The target is the ATP-cone domain of NrdR, a transcriptional repressor from Acinetobacter baumannii. The site is a largely helical surface, with hydrophobic side chains bordered by charged residues and loops.

Target sequence: PRVIKSNGKNEPFDEAKLRRSLMHALQKRPVTQEQIETVLSDIQLQIRRLGERDVKSRTIGEIVMQSLFALDHVAYVRFASVYQDFQDVEA

Starting 66-residue minibinder: MSKEENIKETIKELEILREYLKKGKPFPYKFFGLDEDDADFFKGYKPKNYKKILKIIDEFLEEEKQ

All structures and binding outcomes here are computed, not measured. Initially, binder helix 3 lays I53, I56, I57 and F60 across a patch that includes target F69, V74, Y76 and V77. On helix 1, E9 and E13 form salt bridges with target K28 and R78. Each candidate is built on the baseline, the best design so far, and every substitution is in the binder.

With N6D, F32L and Y45K, predicted binding holds about steady. D6 rests against target K28 as the asparagine did. In the loops, the smaller L32 gives up target R78, and K45 loses a marginal contact with target R58. The pose shifts, and the starting design remains the baseline.

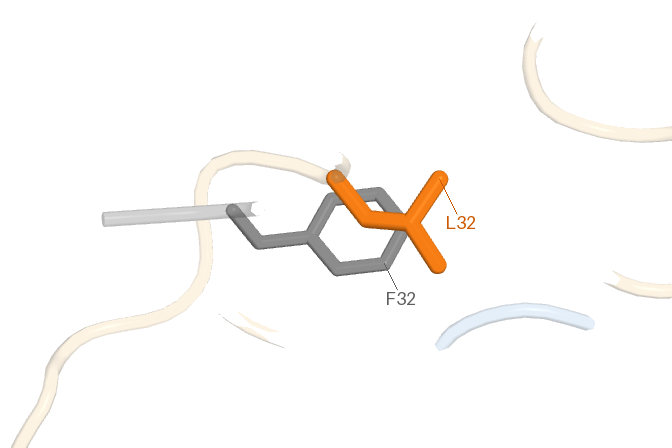
F32L with the old binder laid onto the new pose, the old side chain gray and the new one orange; target residues, blue in close-ups, are too distant to appear here. Dashes in these pictures mark polar contacts in a single prediction; some don't hold up in repeat predictions, and the text doesn't count them.

Once L21E, F42Y and F60D are in place, the binder is predicted to bind far more loosely. No reliable pose emerges, so the new contacts are unknown. F60 had covered target V74, and a carboxylate is plausibly a poor partner for valine, though the other substitutions could also be responsible.

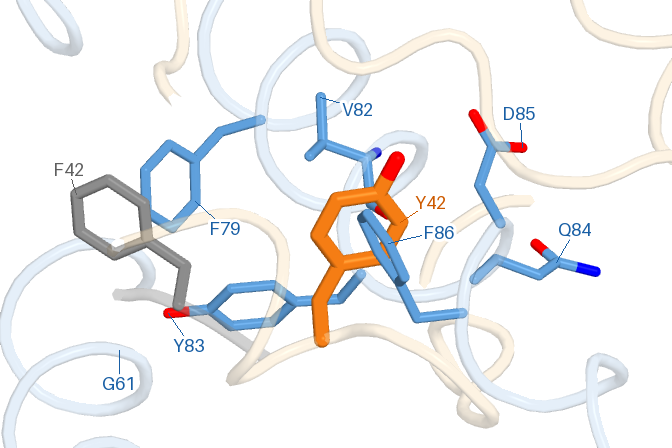
F42Y laid onto the earlier pose, near target F79, V82 and Y83.

For binding, E13L, D37L and Y45F are expected to leave the binder far inferior to the baseline. Again the complex cannot be placed with confidence. Leucine cannot keep E13's salt bridge to target R78, and D37L removes a negative charge near target K5 and K17, so lost charge pairing is a reasonable suspect.

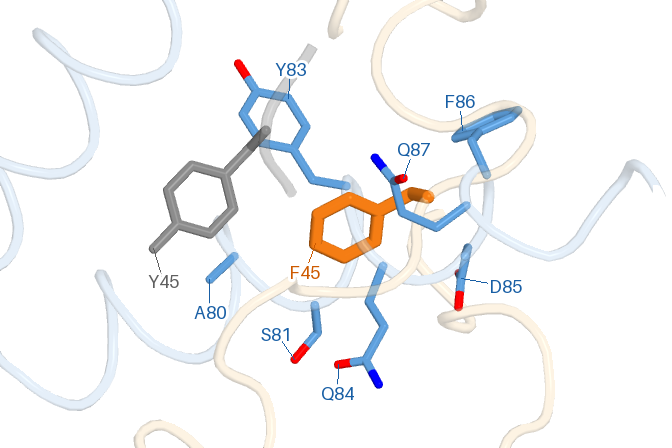
Y45F laid onto the earlier pose, near target Y83, Q84 and D85.

The Y45S and K46P candidate is computed to be roughly on par with the baseline and is not kept. These loop positions contribute little in this pose: S45 only grazes target R58 and D85, and P46 just reaches the same aspartate.

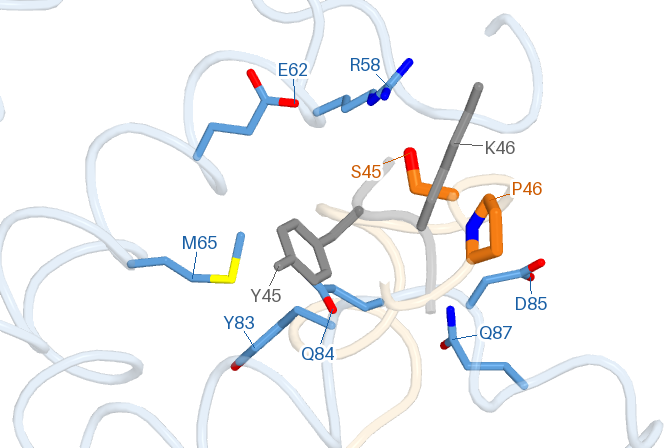
Y45S and K46P with target R58, E62, Y83 and D85.

Try L14V, Y29L and Y50L, and modelled binding stays about level. The shorter V14 withdraws from target V74, while loop residues L29 and L50 find target V82 and V89, where the tyrosines had no steady partners. The gains and losses may cancel, and the baseline stands.

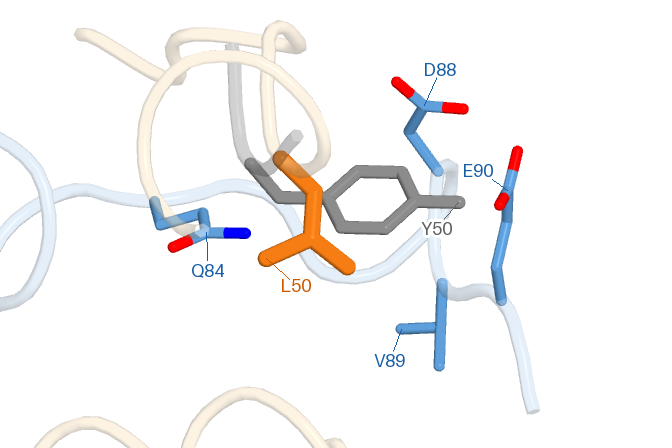
Y50L with target Q84, D88, V89 and E90.

With L17A, L21I and K43I installed, the binder is predicted to bind much as before, so these are left behind too. The pose shifts and helix 1 trades contacts: A17 mostly lets go of target S81, while I21 settles against target F86. I43 only brushes the target.

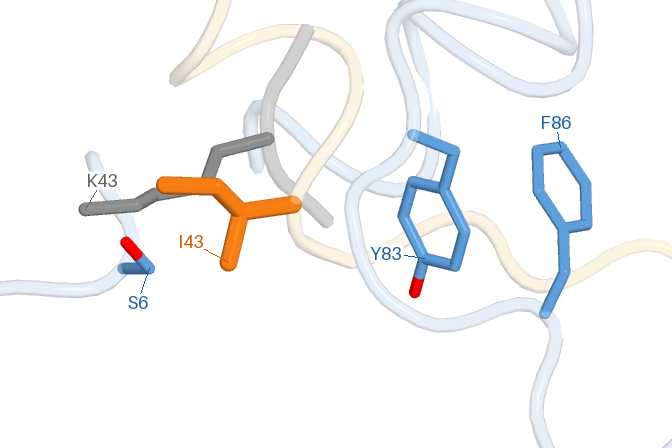
K43I with target S6, Y83 and F86.

N6R, K52W and I56L make for a far weaker predicted binder than the baseline. K52 and I56 both sat against target F69 and Y76, where a bulky indole and a differently branched neighbor may fit badly. Without a dependable pose, that remains a guess.

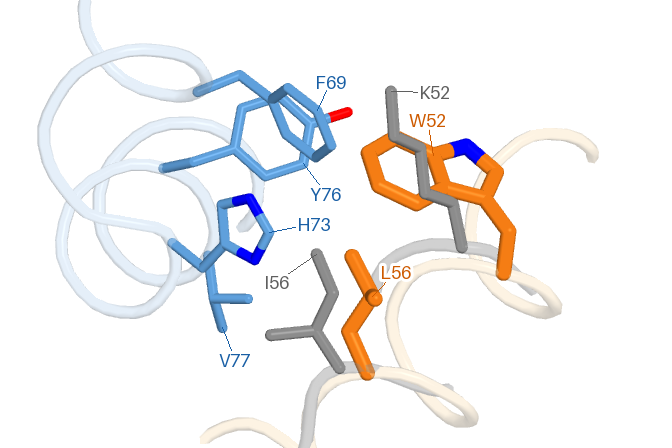
I56L and K52W laid onto the earlier pose, beside target F69, H73, Y76 and V77.

For T10W with P26H, the prediction is much looser binding, with no trustworthy pose. P26 had no steady target contact, whereas T10 on helix 1 lay against target V74. Crowding by the much larger tryptophan is the likelier explanation.

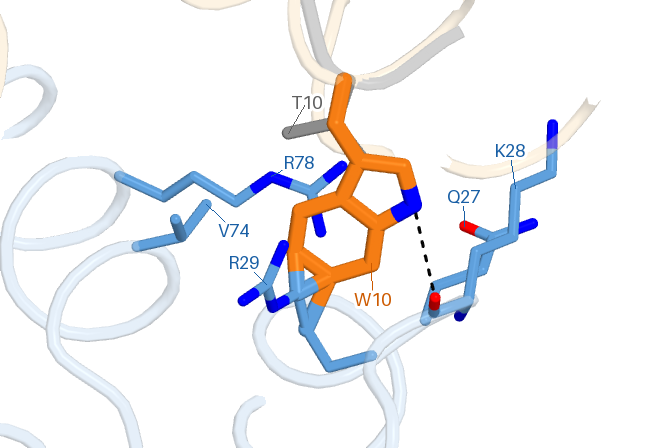
T10W with target K28, R29, V74 and R78.

With P26S, L34F and F42L, predicted binding rises sharply, and this candidate becomes the baseline. Loop residue L34 had leaned on target V82; in the shifted pose, F34 spreads across target H24, A25, R78, F79 and V82. On helix 2, L42 keeps target Y83 and adds G61, M65, F79, A80 and V82. S26 only skims target Q84. Broader hydrophobic burial probably explains the gain, but no single substitution is isolated.

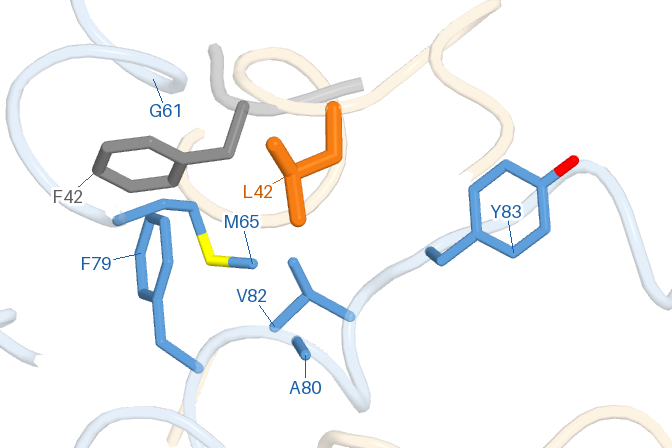
F42L with the old binder laid onto the new pose, among target G61, M65, F79 and Y83.

Once Y29A, L42F and F60Y go in, the binder is expected to bind more loosely. F42 finds a hydrophobic pocket around target L18, I60 and V64, and Y60 adds a hydrogen bond to target R29. However, A29 surrenders most of the tyrosine's contact with target V82 and Q84, and E13 loses a salt bridge to target K28. Those losses may outweigh the new contacts.

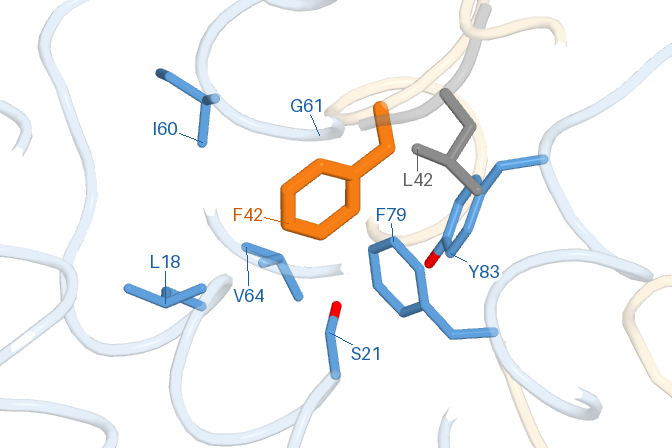
L42F with the old binder laid onto the new pose, among target L18, I60, V64 and F79.

In modelled binding, L42Y and F60M leave the binder far behind the baseline. M60 still covers target V74, but Y42 retains only target V82 and Y83 from the leucine's broad footprint, and the pose moves. A hydroxyl is costly to bury without a partner, which may keep this ring from settling in.

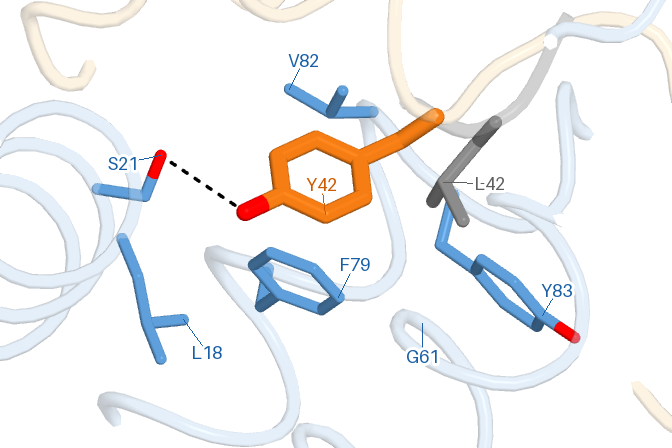
L42Y with the old binder laid onto the new pose, near target F79, V82 and Y83.

The F34H, A39M and I56L candidate is predicted to be looser than the baseline. L56 touches the same residues as the isoleucine, and M39 gains target V82 and Y83. The more polar H34, however, keeps just a faint contact with target H24 as the pose shifts. Losing the phenylalanine's packing looks like the main cost.

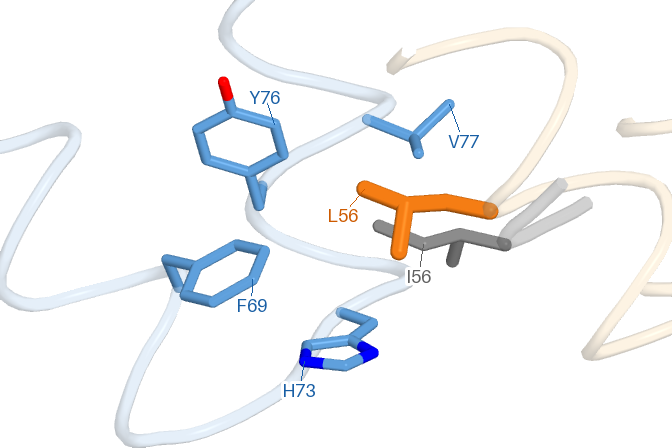
I56L with target F69, H73, Y76 and V77.

Try F41Y, L42F and N49S, and computed binding rises, giving a new baseline. The pose shifts and the helix 2 side chains divide the work differently. F41 had occupied the area around target I60, G61 and F79. Y41 instead lies against target V3, E11 and K17 and hydrogen bonds to the backbone of target D14. F42 takes over the hydrophobic pocket, also reaching target L18, S21 and V64, while S49 makes no steady contact. Since L42F also appeared in a losing candidate, its value seems to depend on the accompanying changes.

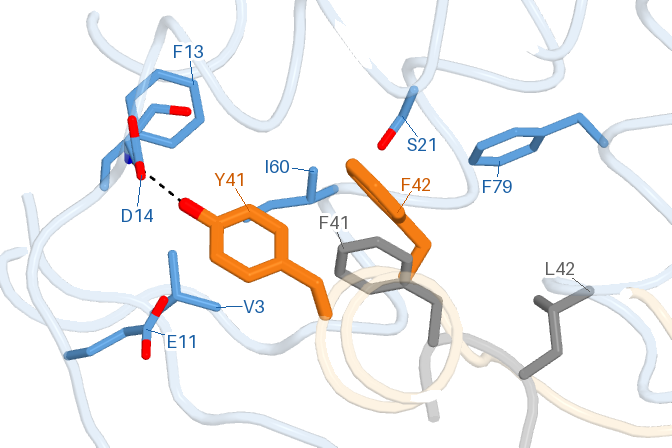
L42F and F41Y with the old binder laid onto the new pose, near target V3, E11, D14, I60 and F79.

Once F34L, D38N and Y41M are introduced, the predicted grip is far looser. L34 contacts only target S21 and H24. Neutral N38 loses the aspartate's salt bridge to target K17 and hydrogen bond to target S21, and M41 has no hydroxyl to offer the backbone of target D14. Any of these could contribute.

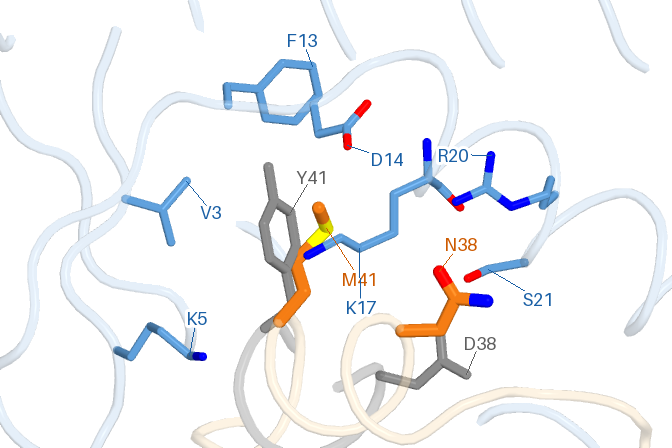
Y41M and D38N with target D14, K17, R20 and S21.

As a binder, the L21E, F27Y and Y41F candidate is expected to be far inferior to the baseline. L21 and F27 both lay against target F86; in the shifted pose, their replacements hydrogen bond to target S81 instead. F41 loses the bond to target D14 and turns toward target L18, I60 and V64. This suggests the tyrosine hydroxyl helps hold that ring at the polar rim of the pocket.

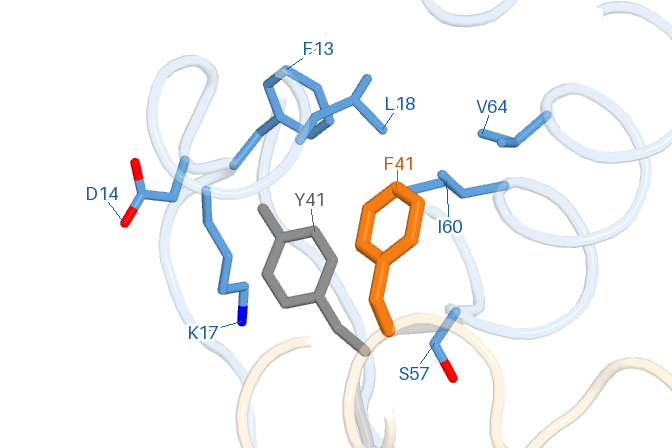
Y41F with target D14, K17, L18, I60 and V64.

For D40N with K43H, the prediction is tighter binding, and both are carried forward. N40 keeps its backbone bonds to target S6, while its side-chain hydrogen bond moves from target N7 to S6. H43 preserves the backbone bonds to target S57 and R58 but gives up a salt bridge to target D85. Nearby, binder Y45 and K46 gain hydrogen bonds to the backbone of target Y83 and D85, so the benefit may come from a better seated loop.

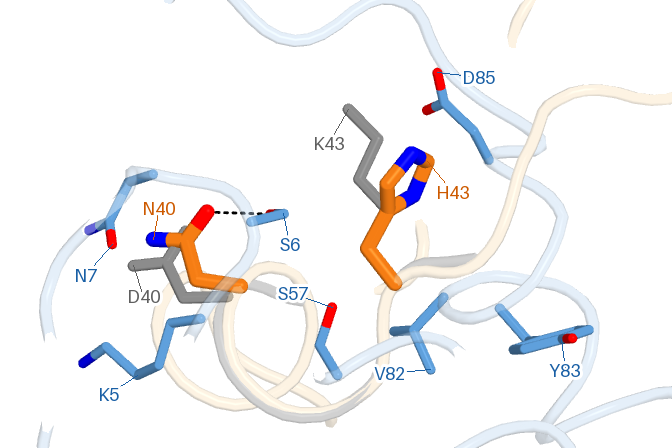
K43H and D40N with target K5, S6, N7, S57 and D85.

With Y41S, K46Y and F60L, modelled binding drops steeply. S41 can hydrogen bond to target K17 but is too small to cover target V3, K5 and E11. Y46 exchanges the bond to target D85 for contact with target R58, and L60 still meets target V74. The pose shifts, with the missing ring at 41 a plausible cause.

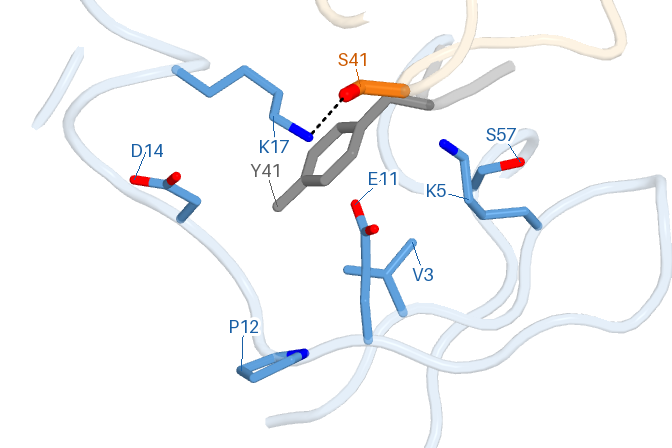
Y41S with target V3, K5, E11, D14 and K17.

Once S26P, D37S and G44K are made, the binder is predicted to bind far more weakly. P26 loses the serine's hydrogen bond to the backbone of target D88. S37 replaces salt bridges to target K5 and K17 with a hydrogen bond to the latter. K44 touches target D85 but loses the backbone pairing with target Y83, perhaps because that loop shape needs glycine's flexibility.

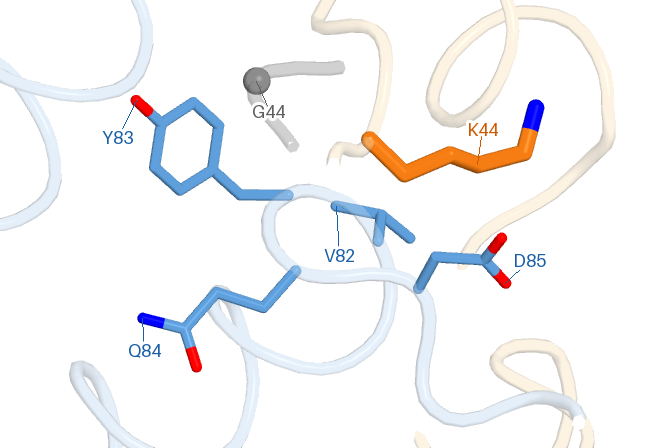
G44K with the old binder laid onto the new pose, beside target V82, Y83, Q84 and D85.

The best design overall is therefore the D40N and K43H candidate, predicted to bind far better than the start and with a confidently modelled interface. It carries P26S, L34F, D40N, F41Y, K43H and N49S, with position 42 back at phenylalanine.

Final sequence: MSKEENIKETIKELEILREYLKKGKSFPYKFFGFDEDDANYFHGYKPKSYKKILKIIDEFLEEEKQ

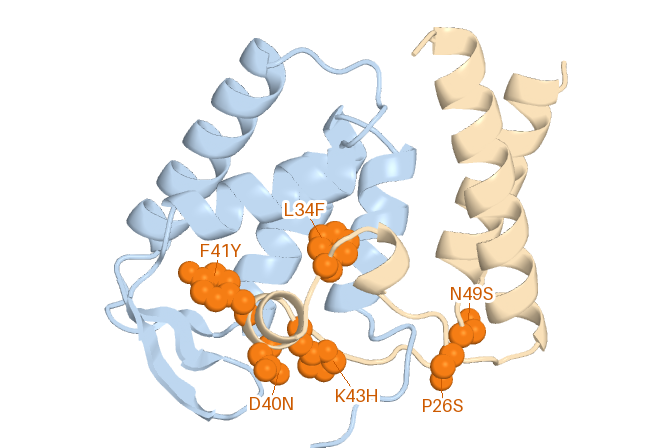
The whole final complex, with the target pale blue, the binder pale orange and side chains that differ from the start as orange spheres.

The predictions favor aromatic anchors matched to their surroundings: F34 against target H24, A25, F79 and V82, F42 in the pocket lined by target L18, I60 and V64, and Y41 at the rim, bonding to the backbone of target D14. Hydrophobic I53, I56, I57 and F60 cover the patch around target V74 and V77, while L17, L21 and F27 gather on target F86. Around these, the predictions favor acidic residues at 9, 13 and 37 facing target K28, R78, K5 and K17, hydrogen-bonding side chains at 26, 38 and 40, and a loop from 43 to 45, glycine included, that pairs with the target's backbone.

Because the substitutions came in groups, the warnings are inferences. The predictions argue against shrinking 34 or making it polar, replacing Y41, putting tyrosine at 42, adding bulk at 10 or 44, removing the charge at 37, and placing acids at the hydrophobic positions 21 and 60.